Engineer: The target is a DUF433 domain-containing protein.

Target sequence: MTSALQKAEVLLQEMSIGEKAQLAKWLTDDLSYRLPGVEKTTGVCGGSACIVRTRIPVWLLVEALHSGASEAQLLLSYPSLRAEDLTNAWAYYRANKVEIDGEIVENESIEV

Starting minibinder: SNVTLEELVQMFRDVKARGITSENTDKALEMVEELVKAGSMKVKDYEEMEDLLEGIIESHKNEPRKREDALIFVAMFKRMAKKYLRQQ

The predicted pose of the binder on its target:
């Protein structure tokens, strides 16, 4: 337990319900944003989560995997990727499934 | 200024002919966004462009880094266009 965490416990005792709700939102956003190897950057990929150093969105990799692409095929198709980038993308997907599945649904064929 | 569908198609042909770069793909995506927001792209326009975009990927098949850029560009275009068209 770090000193920062001890200080946070003291602050929580003083916070209103509304302040705690806002803190929980900030923590959720921060933890989702800070999974290793993946970032959301304004103006890049429409703000979608992308592999750091690249413009490759996580949703694109997940969609390809779901469509039958192997990891080896992904690394060949995207030379800027390393194997660890795929590991990081899958970890992000597991933690943010609703977000990524939503982006994949938006990319499905238009059949209206 | 008002982007036309014909200007966008010509931009995609230029990308295919001269090779993909971050500059020309960023410009092309801006043009797509303007057409989509203006309601100037319909389902059949998207379908015509989709074939051209797949041609961009194929034309770079022997240049793996450019092909990667093409894959990303095509994916971004498809998502942007489909999101808008699905909401009509």
């Amino acid at each position: 337990m770090t000193s920062a965490l001890q200080k946070a416990e003291v602050l929580l005792q003083e916070m209103s319900i509304g302040e705690k709700a806002q803190l929980a939102k900030w923590l959720t956003d921060d933890l989702s944003y800070r999974l290793p190897g993946v970032e959301k950057t304004t103006g890049v990929c429409g703000g979608s989560a992308c592999i750091v150093r690249t413009r490759i969105p996580v949703w694109l990799l997940v969609e390809a995997l779901h469509s039958g692409a192997s990891e080896a095929q992904l690394l060949l198709s995207y030379p800027s990727l390393r194997a660890e980038d795929l590991t990081n993308a899958w970890a992000y997907y597991r933690a943010n499934k609703v977000e990524i599945d939503g982006e994949i649904v938006e990319n499905e064929s238009i059949e209206v | 200024s008002n982007v036309t569908l014909e200007e966008l198609v010509q931009m995609f042909r230029d990308v295919k002919a001269r090779g993909i770069t971050s500059e020309n793909t960023d410009k092309a995506l801006e043009m797509v966004e303007e057409l989509v927001k203006a309601g100037s792209m319909k389902v059949k326009d998207y379908e015509e462009m989709e074939d051209l975009l797949e041609g961009i990927i194929e034309s770079h098949k022997n240049e793996p880094r450019k092909r990667e850029d093409a894959l990303i560009f095509v994916a971004m275009f498809k998502r942007m266009a489909k999101k808008y068209l699905r909401q009509q």

Analyst: All structures and binding effects here are computed predictions, not measurements.

Engineer: The first candidate is Glu68→Met, in the binder's fourth helix. The glutamate rests against target Tyr78 and Pro79 and hydrogen-bonds to Ser80. What happens?

Analyst: Predicted affinity falls sharply, and no reliable binding pose emerges. Methionine probably cannot replace the carboxylate's bonds to that serine's side chain and backbone.

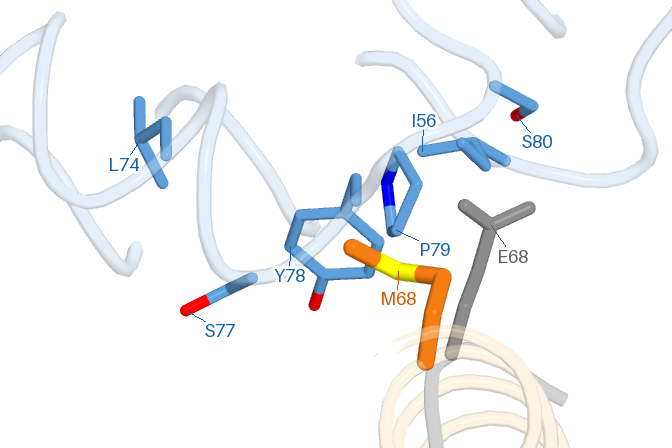
Glu68→Met laid onto the earlier pose, with the old side chain gray, the new one orange and target residues, including Tyr78, Pro79 and Ser80, blue. Throughout, dashed lines are the polar contacts of just the one model drawn; the discussion ignores those that don't recur across predictions.

Engineer: In the same helix, Ala75 sits against target Trp59 and Leu60. What about Ala75→Val?

Analyst: There is a large fall in predicted affinity. Valine touches only the tryptophan, and binder Arg79 loses contacts with target Trp59, Glu103 and Asn107. The branched side chain may hold the helix away.

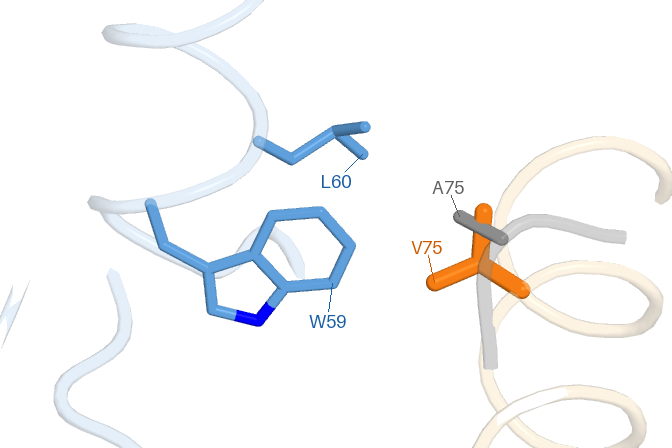
Ala75→Val with target Trp59 and Leu60.

Engineer: Farther along, Lys83 contacts target Glu106. How does Lys83→Arg fare?

Analyst: Predicted affinity falls. Arginine adds a salt bridge to that glutamate, but binder Arg79 loses its backbone hydrogen bond to target Asn107. The larger group may fit less comfortably.

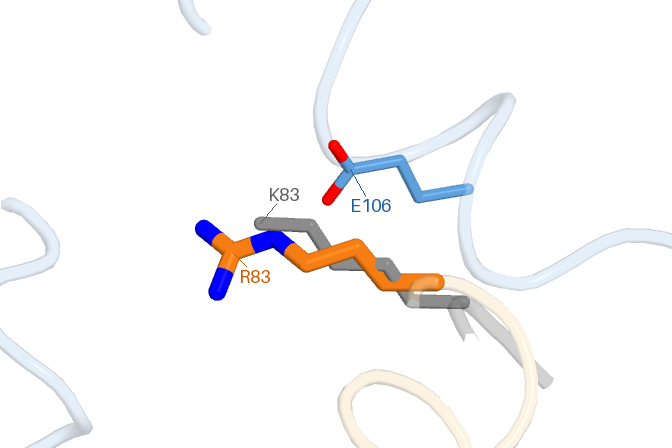
Lys83→Arg with target Glu106.

Engineer: And Glu68→Tyr, replacing the glutamate that meets target Tyr78, Pro79 and Ser80?

Analyst: Predicted affinity falls steeply, with no dependable placement of the binder. As with methionine, this suggests that bulk cannot substitute for the glutamate's hydrogen bonds.

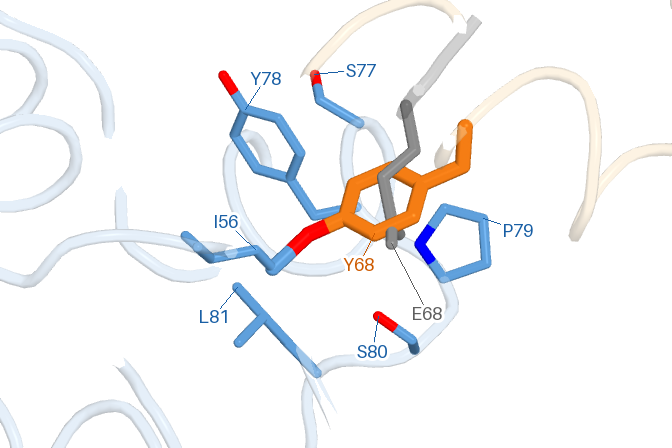
Glu68→Tyr with target Tyr78, Pro79 and Ser80.

Engineer: Ile20 lies in a binder loop, without lasting target contact. What does Ile20→Val do?

Analyst: Predicted affinity rises, making this the running best. Valine makes no lasting contact either, and binder Lys82 stops touching target Glu108. The contacts don't explain the gain.

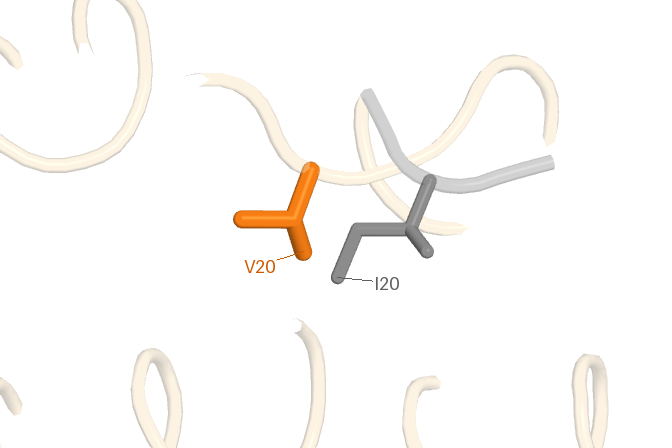
Ile20→Val, with no target residue near enough to show.

Engineer: With Val20 carried forward, what about Ala75→Tyr, where alanine faces target Trp59 and Leu60?

Analyst: Predicted affinity falls a long way, and the pose becomes uncertain. Taken with valine at this position, that suggests room for only a very small side chain.

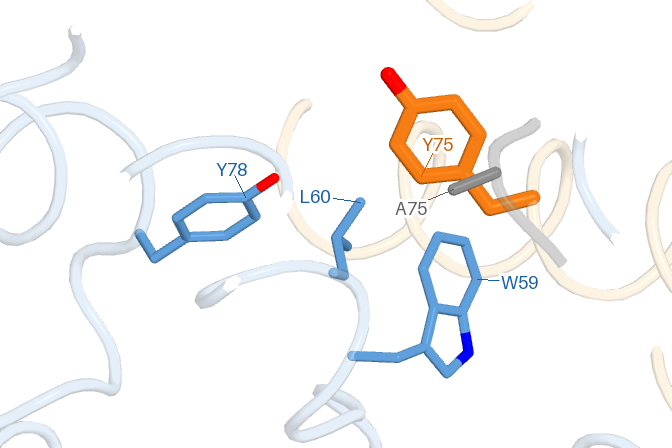
Ala75→Tyr with target Trp59, Leu60 and Tyr78.

Engineer: Binder Lys83 still touches target Glu106. How does Lys83→Arg fare on this running best?

Analyst: Again predicted affinity falls. The salt bridge forms and binder Lys82 regains target Glu108, so the contacts offer no clear cause. An added charge pair need not help.

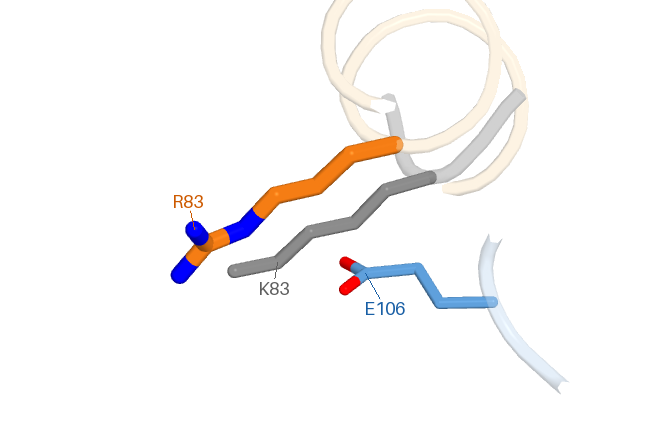
Lys83→Arg beside target Glu106.

Engineer: Near the fourth helix's end, Leu85 leans on target Ile110. What about Leu85→Met?

Analyst: The mutation brings a steep fall in predicted affinity. Methionine still meets the isoleucine, and binder Arg65 and Glu68 gain contacts with target Ser80, but binder Asp26 loses its salt bridge to target Arg55. Leucine's branched shape may suit this hydrophobic spot better.

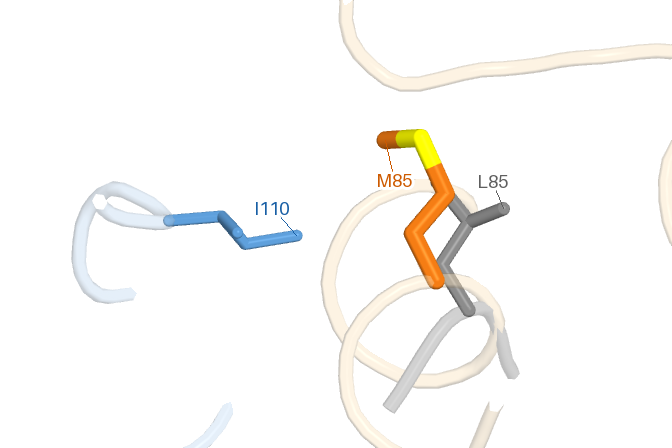
Leu85→Met with target Ile110.

Engineer: Early in that helix, Arg67 only grazes target Ser77. What follows from Arg67→Pro?

Analyst: Predicted affinity falls sharply, and no convincing pose remains. Proline lacks a backbone amide hydrogen and probably distorts the helix beside binder Glu68.

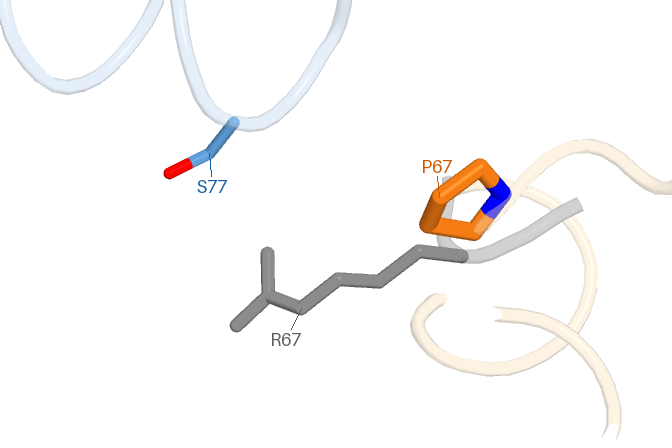
Arg67→Pro with target Ser77.

Engineer: The next candidate is Arg79→Asn, mid-helix. On the target, arginine hydrogen-bonds to Ser48, touches Trp59 and Asn107, and forms salt bridges with Glu103 and Glu106. The result?

Analyst: Predicted affinity holds about level, and the running best keeps arginine. Asparagine touches target Trp59 and Val105 and hydrogen-bonds to the backbone of Glu103 and Val105, while neighbouring contacts shift. These bonds may offset the lost salt bridges.

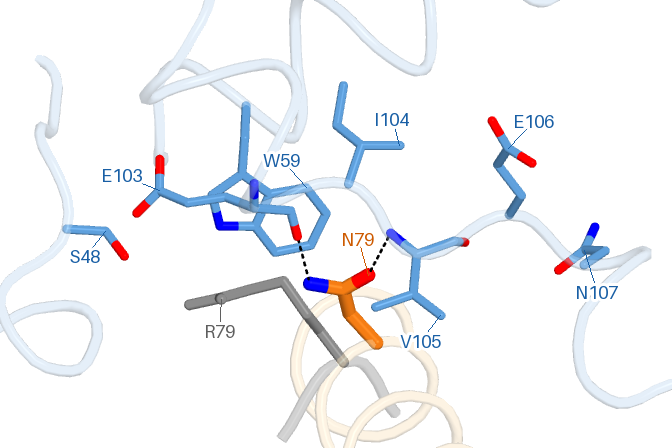
Arg79→Asn with target Trp59, Glu103, Val105 and Glu106.

Engineer: Its neighbour Lys78 just brushes target Asn107. What about Lys78→Leu?

Analyst: Predicted affinity falls heavily. Leucine's contact is equally faint, and binder Glu68 and Lys82 even gain packing, so the contacts leave this unexplained.

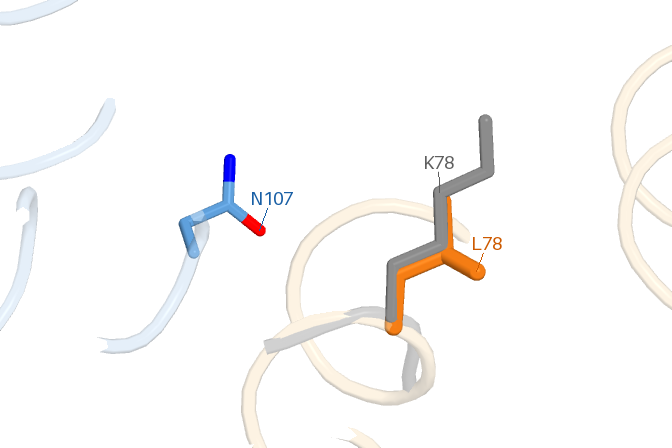
Lys78→Leu with target Asn107.

Engineer: Back at binder Arg67, with its marginal contact to target Ser77, what does Arg67→Met do?

Analyst: Predicted affinity falls, though less than with proline. Methionine has no persistent target contact, and despite gains around target Ser77 and Ser80, binder Asp26 loses its bridge to target Arg55. The original arginine may help indirectly.

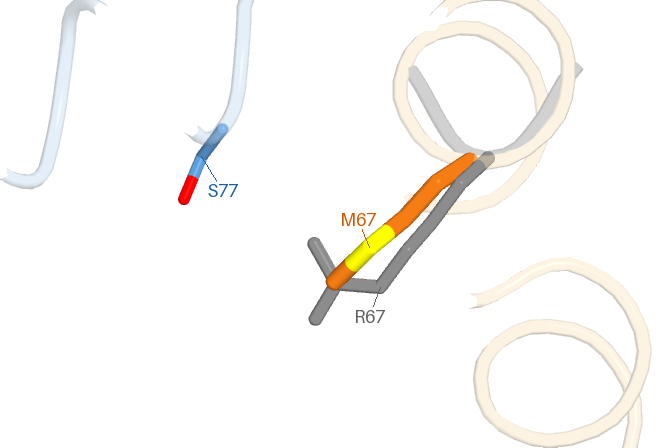
Arg67→Met with target Ser77.

Engineer: And Lys83→Thr, replacing the lysine against target Glu106?

Analyst: This candidate's predicted affinity falls. Threonine hardly reaches the glutamate. Since arginine also loses ground, lysine may offer the best-suited combination of reach and shape.

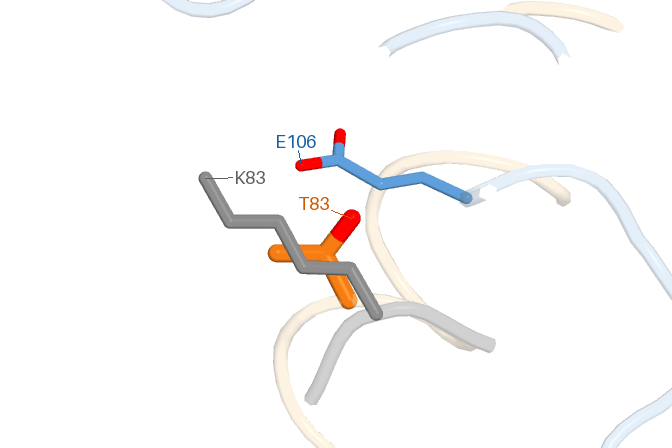
Lys83→Thr with target Glu106.

Engineer: Binder Lys82 lies against target Asn107 and Ile110, hydrogen-bonding to the asparagine's backbone. How does Lys82→Tyr fare?

Analyst: The fall in predicted affinity is large. Tyrosine lies along target Asn107, Glu108 and Ser109 without that bond. Binder Leu85 loses target Ile110, and binder Arg86 loses its bond to target Ser109. The ring probably displaces the target's tail.

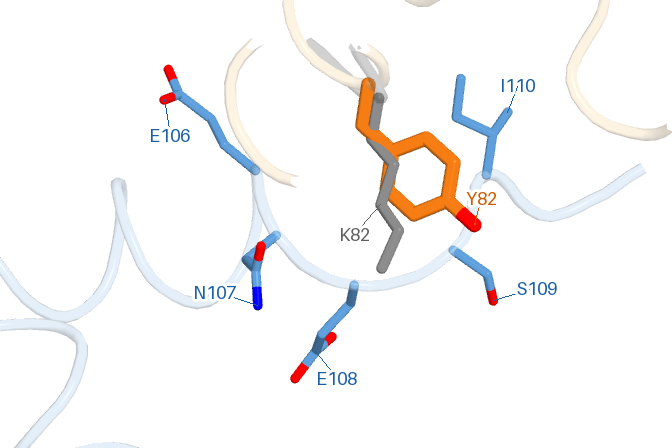
Lys82→Tyr with target Asn107, Glu108, Ser109 and Ile110.

Engineer: In the binder's third helix, Glu47 skims target Ile110 and Val112. What about Glu47→Leu?

Analyst: Predicted affinity rises, and Leu47 joins Val20 in the running best. Leucine also only skims them, but binder Val43 now meets target Val112, binder Tyr46 meets target Ile110, and binder Lys82 adds a hydrogen bond to target Asn107. Removing a negative charge may let this acidic, partly hydrophobic tail settle closer.

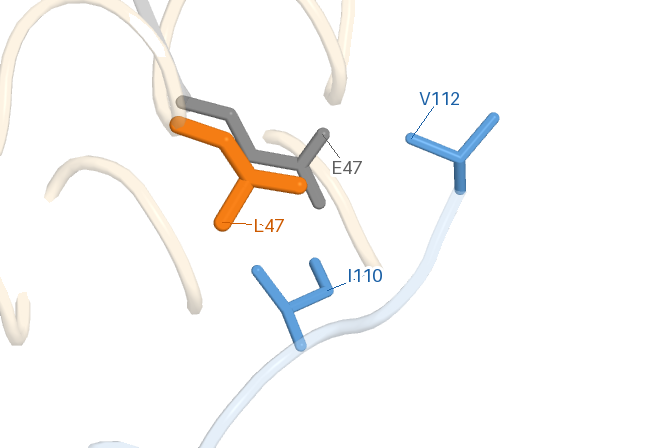
Glu47→Leu with target Ile110 and Val112.

Engineer: In the fourth helix, Ile72 nestles against target Arg55 and Ile56. What does Ile72→Tyr do?

Analyst: Predicted affinity falls steeply. On the target, tyrosine keeps Arg55 and bonds to the backbone of Cys45, but leaves Ile56. Binder Arg79 also loses its bridge to target Glu103. The new contacts apparently cannot compensate for a poorer hydrophobic fit.

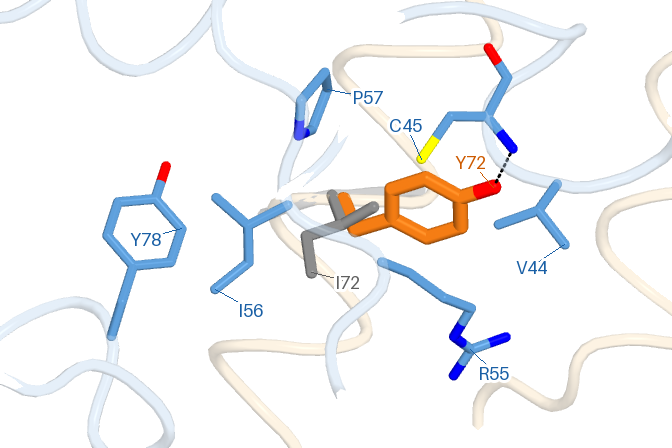
Ile72→Tyr with target Cys45, Arg55 and Ile56.

Engineer: What about Arg79→Lys? On the target, arginine pairs with Glu103 and Glu106, touches Trp59 and hydrogen-bonds to Ser48 and Asn107.

Analyst: Predicted affinity is essentially unchanged, so arginine stays. Lysine retains the packing and salt bridges without those hydrogen bonds, suggesting they add little.

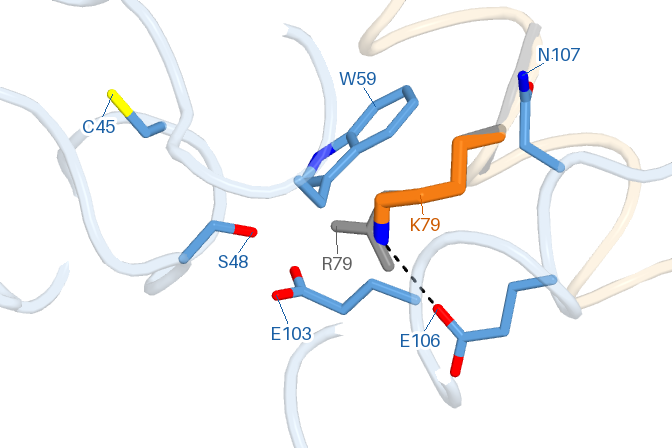
Arg79→Lys with target Ser48, Trp59, Glu103, Glu106 and Asn107.

Engineer: Which candidate is best overall?

Analyst: The one combining Ile20→Val and Glu47→Leu, with a confidently modelled interface and predicted affinity far above the start.

Its sequence: SNVTLEELVQMFRDVKARGVTSENTDKALEMVEELVKAGSMKVKDYLEMEDLLEGIIESHKNEPRKREDALIFVAMFKRMAKKYLRQQ

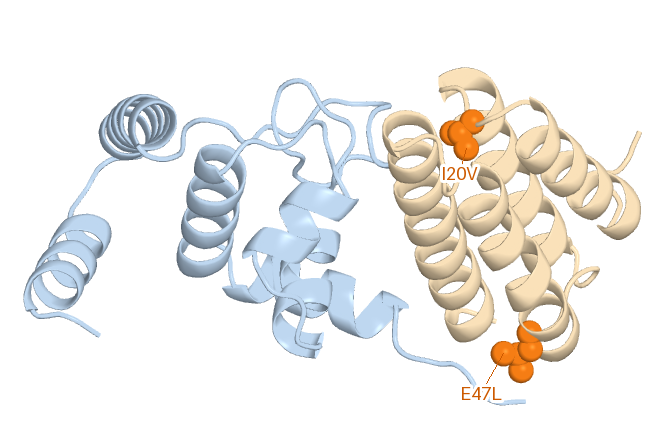
The final complex, with the target pale blue, the binder pale orange and the mutated side chains, Val20 and Leu47, as orange spheres.

Engineer: What does this target want from a binder?

Analyst: The predictions favor an interface carried by the binder's fourth helix: glutamate at 68 to bond with target Ser80, isoleucine at 72 against target Arg55 and Ile56, and a small alanine at 75 against target Trp59 and Leu60. Lysines at 82 and 83 and leucine at 85 suit the target's stretch from Glu106 to Ile110, whose backbone also bonds to binder Arg86. Position 79 is more tolerant, accepting arginine, lysine or asparagine. Outside that helix, they favor leucine at 47 near the target's tail and, for unclear reasons, valine at 20.

They disfavor extra bulk at 75, tyrosine at 68, 72 or 82, methionine at 68 or 85, and arginine or threonine at 83. They also favor keeping binder Arg67 and Lys78 despite their faint contacts, and particularly avoiding proline at 67.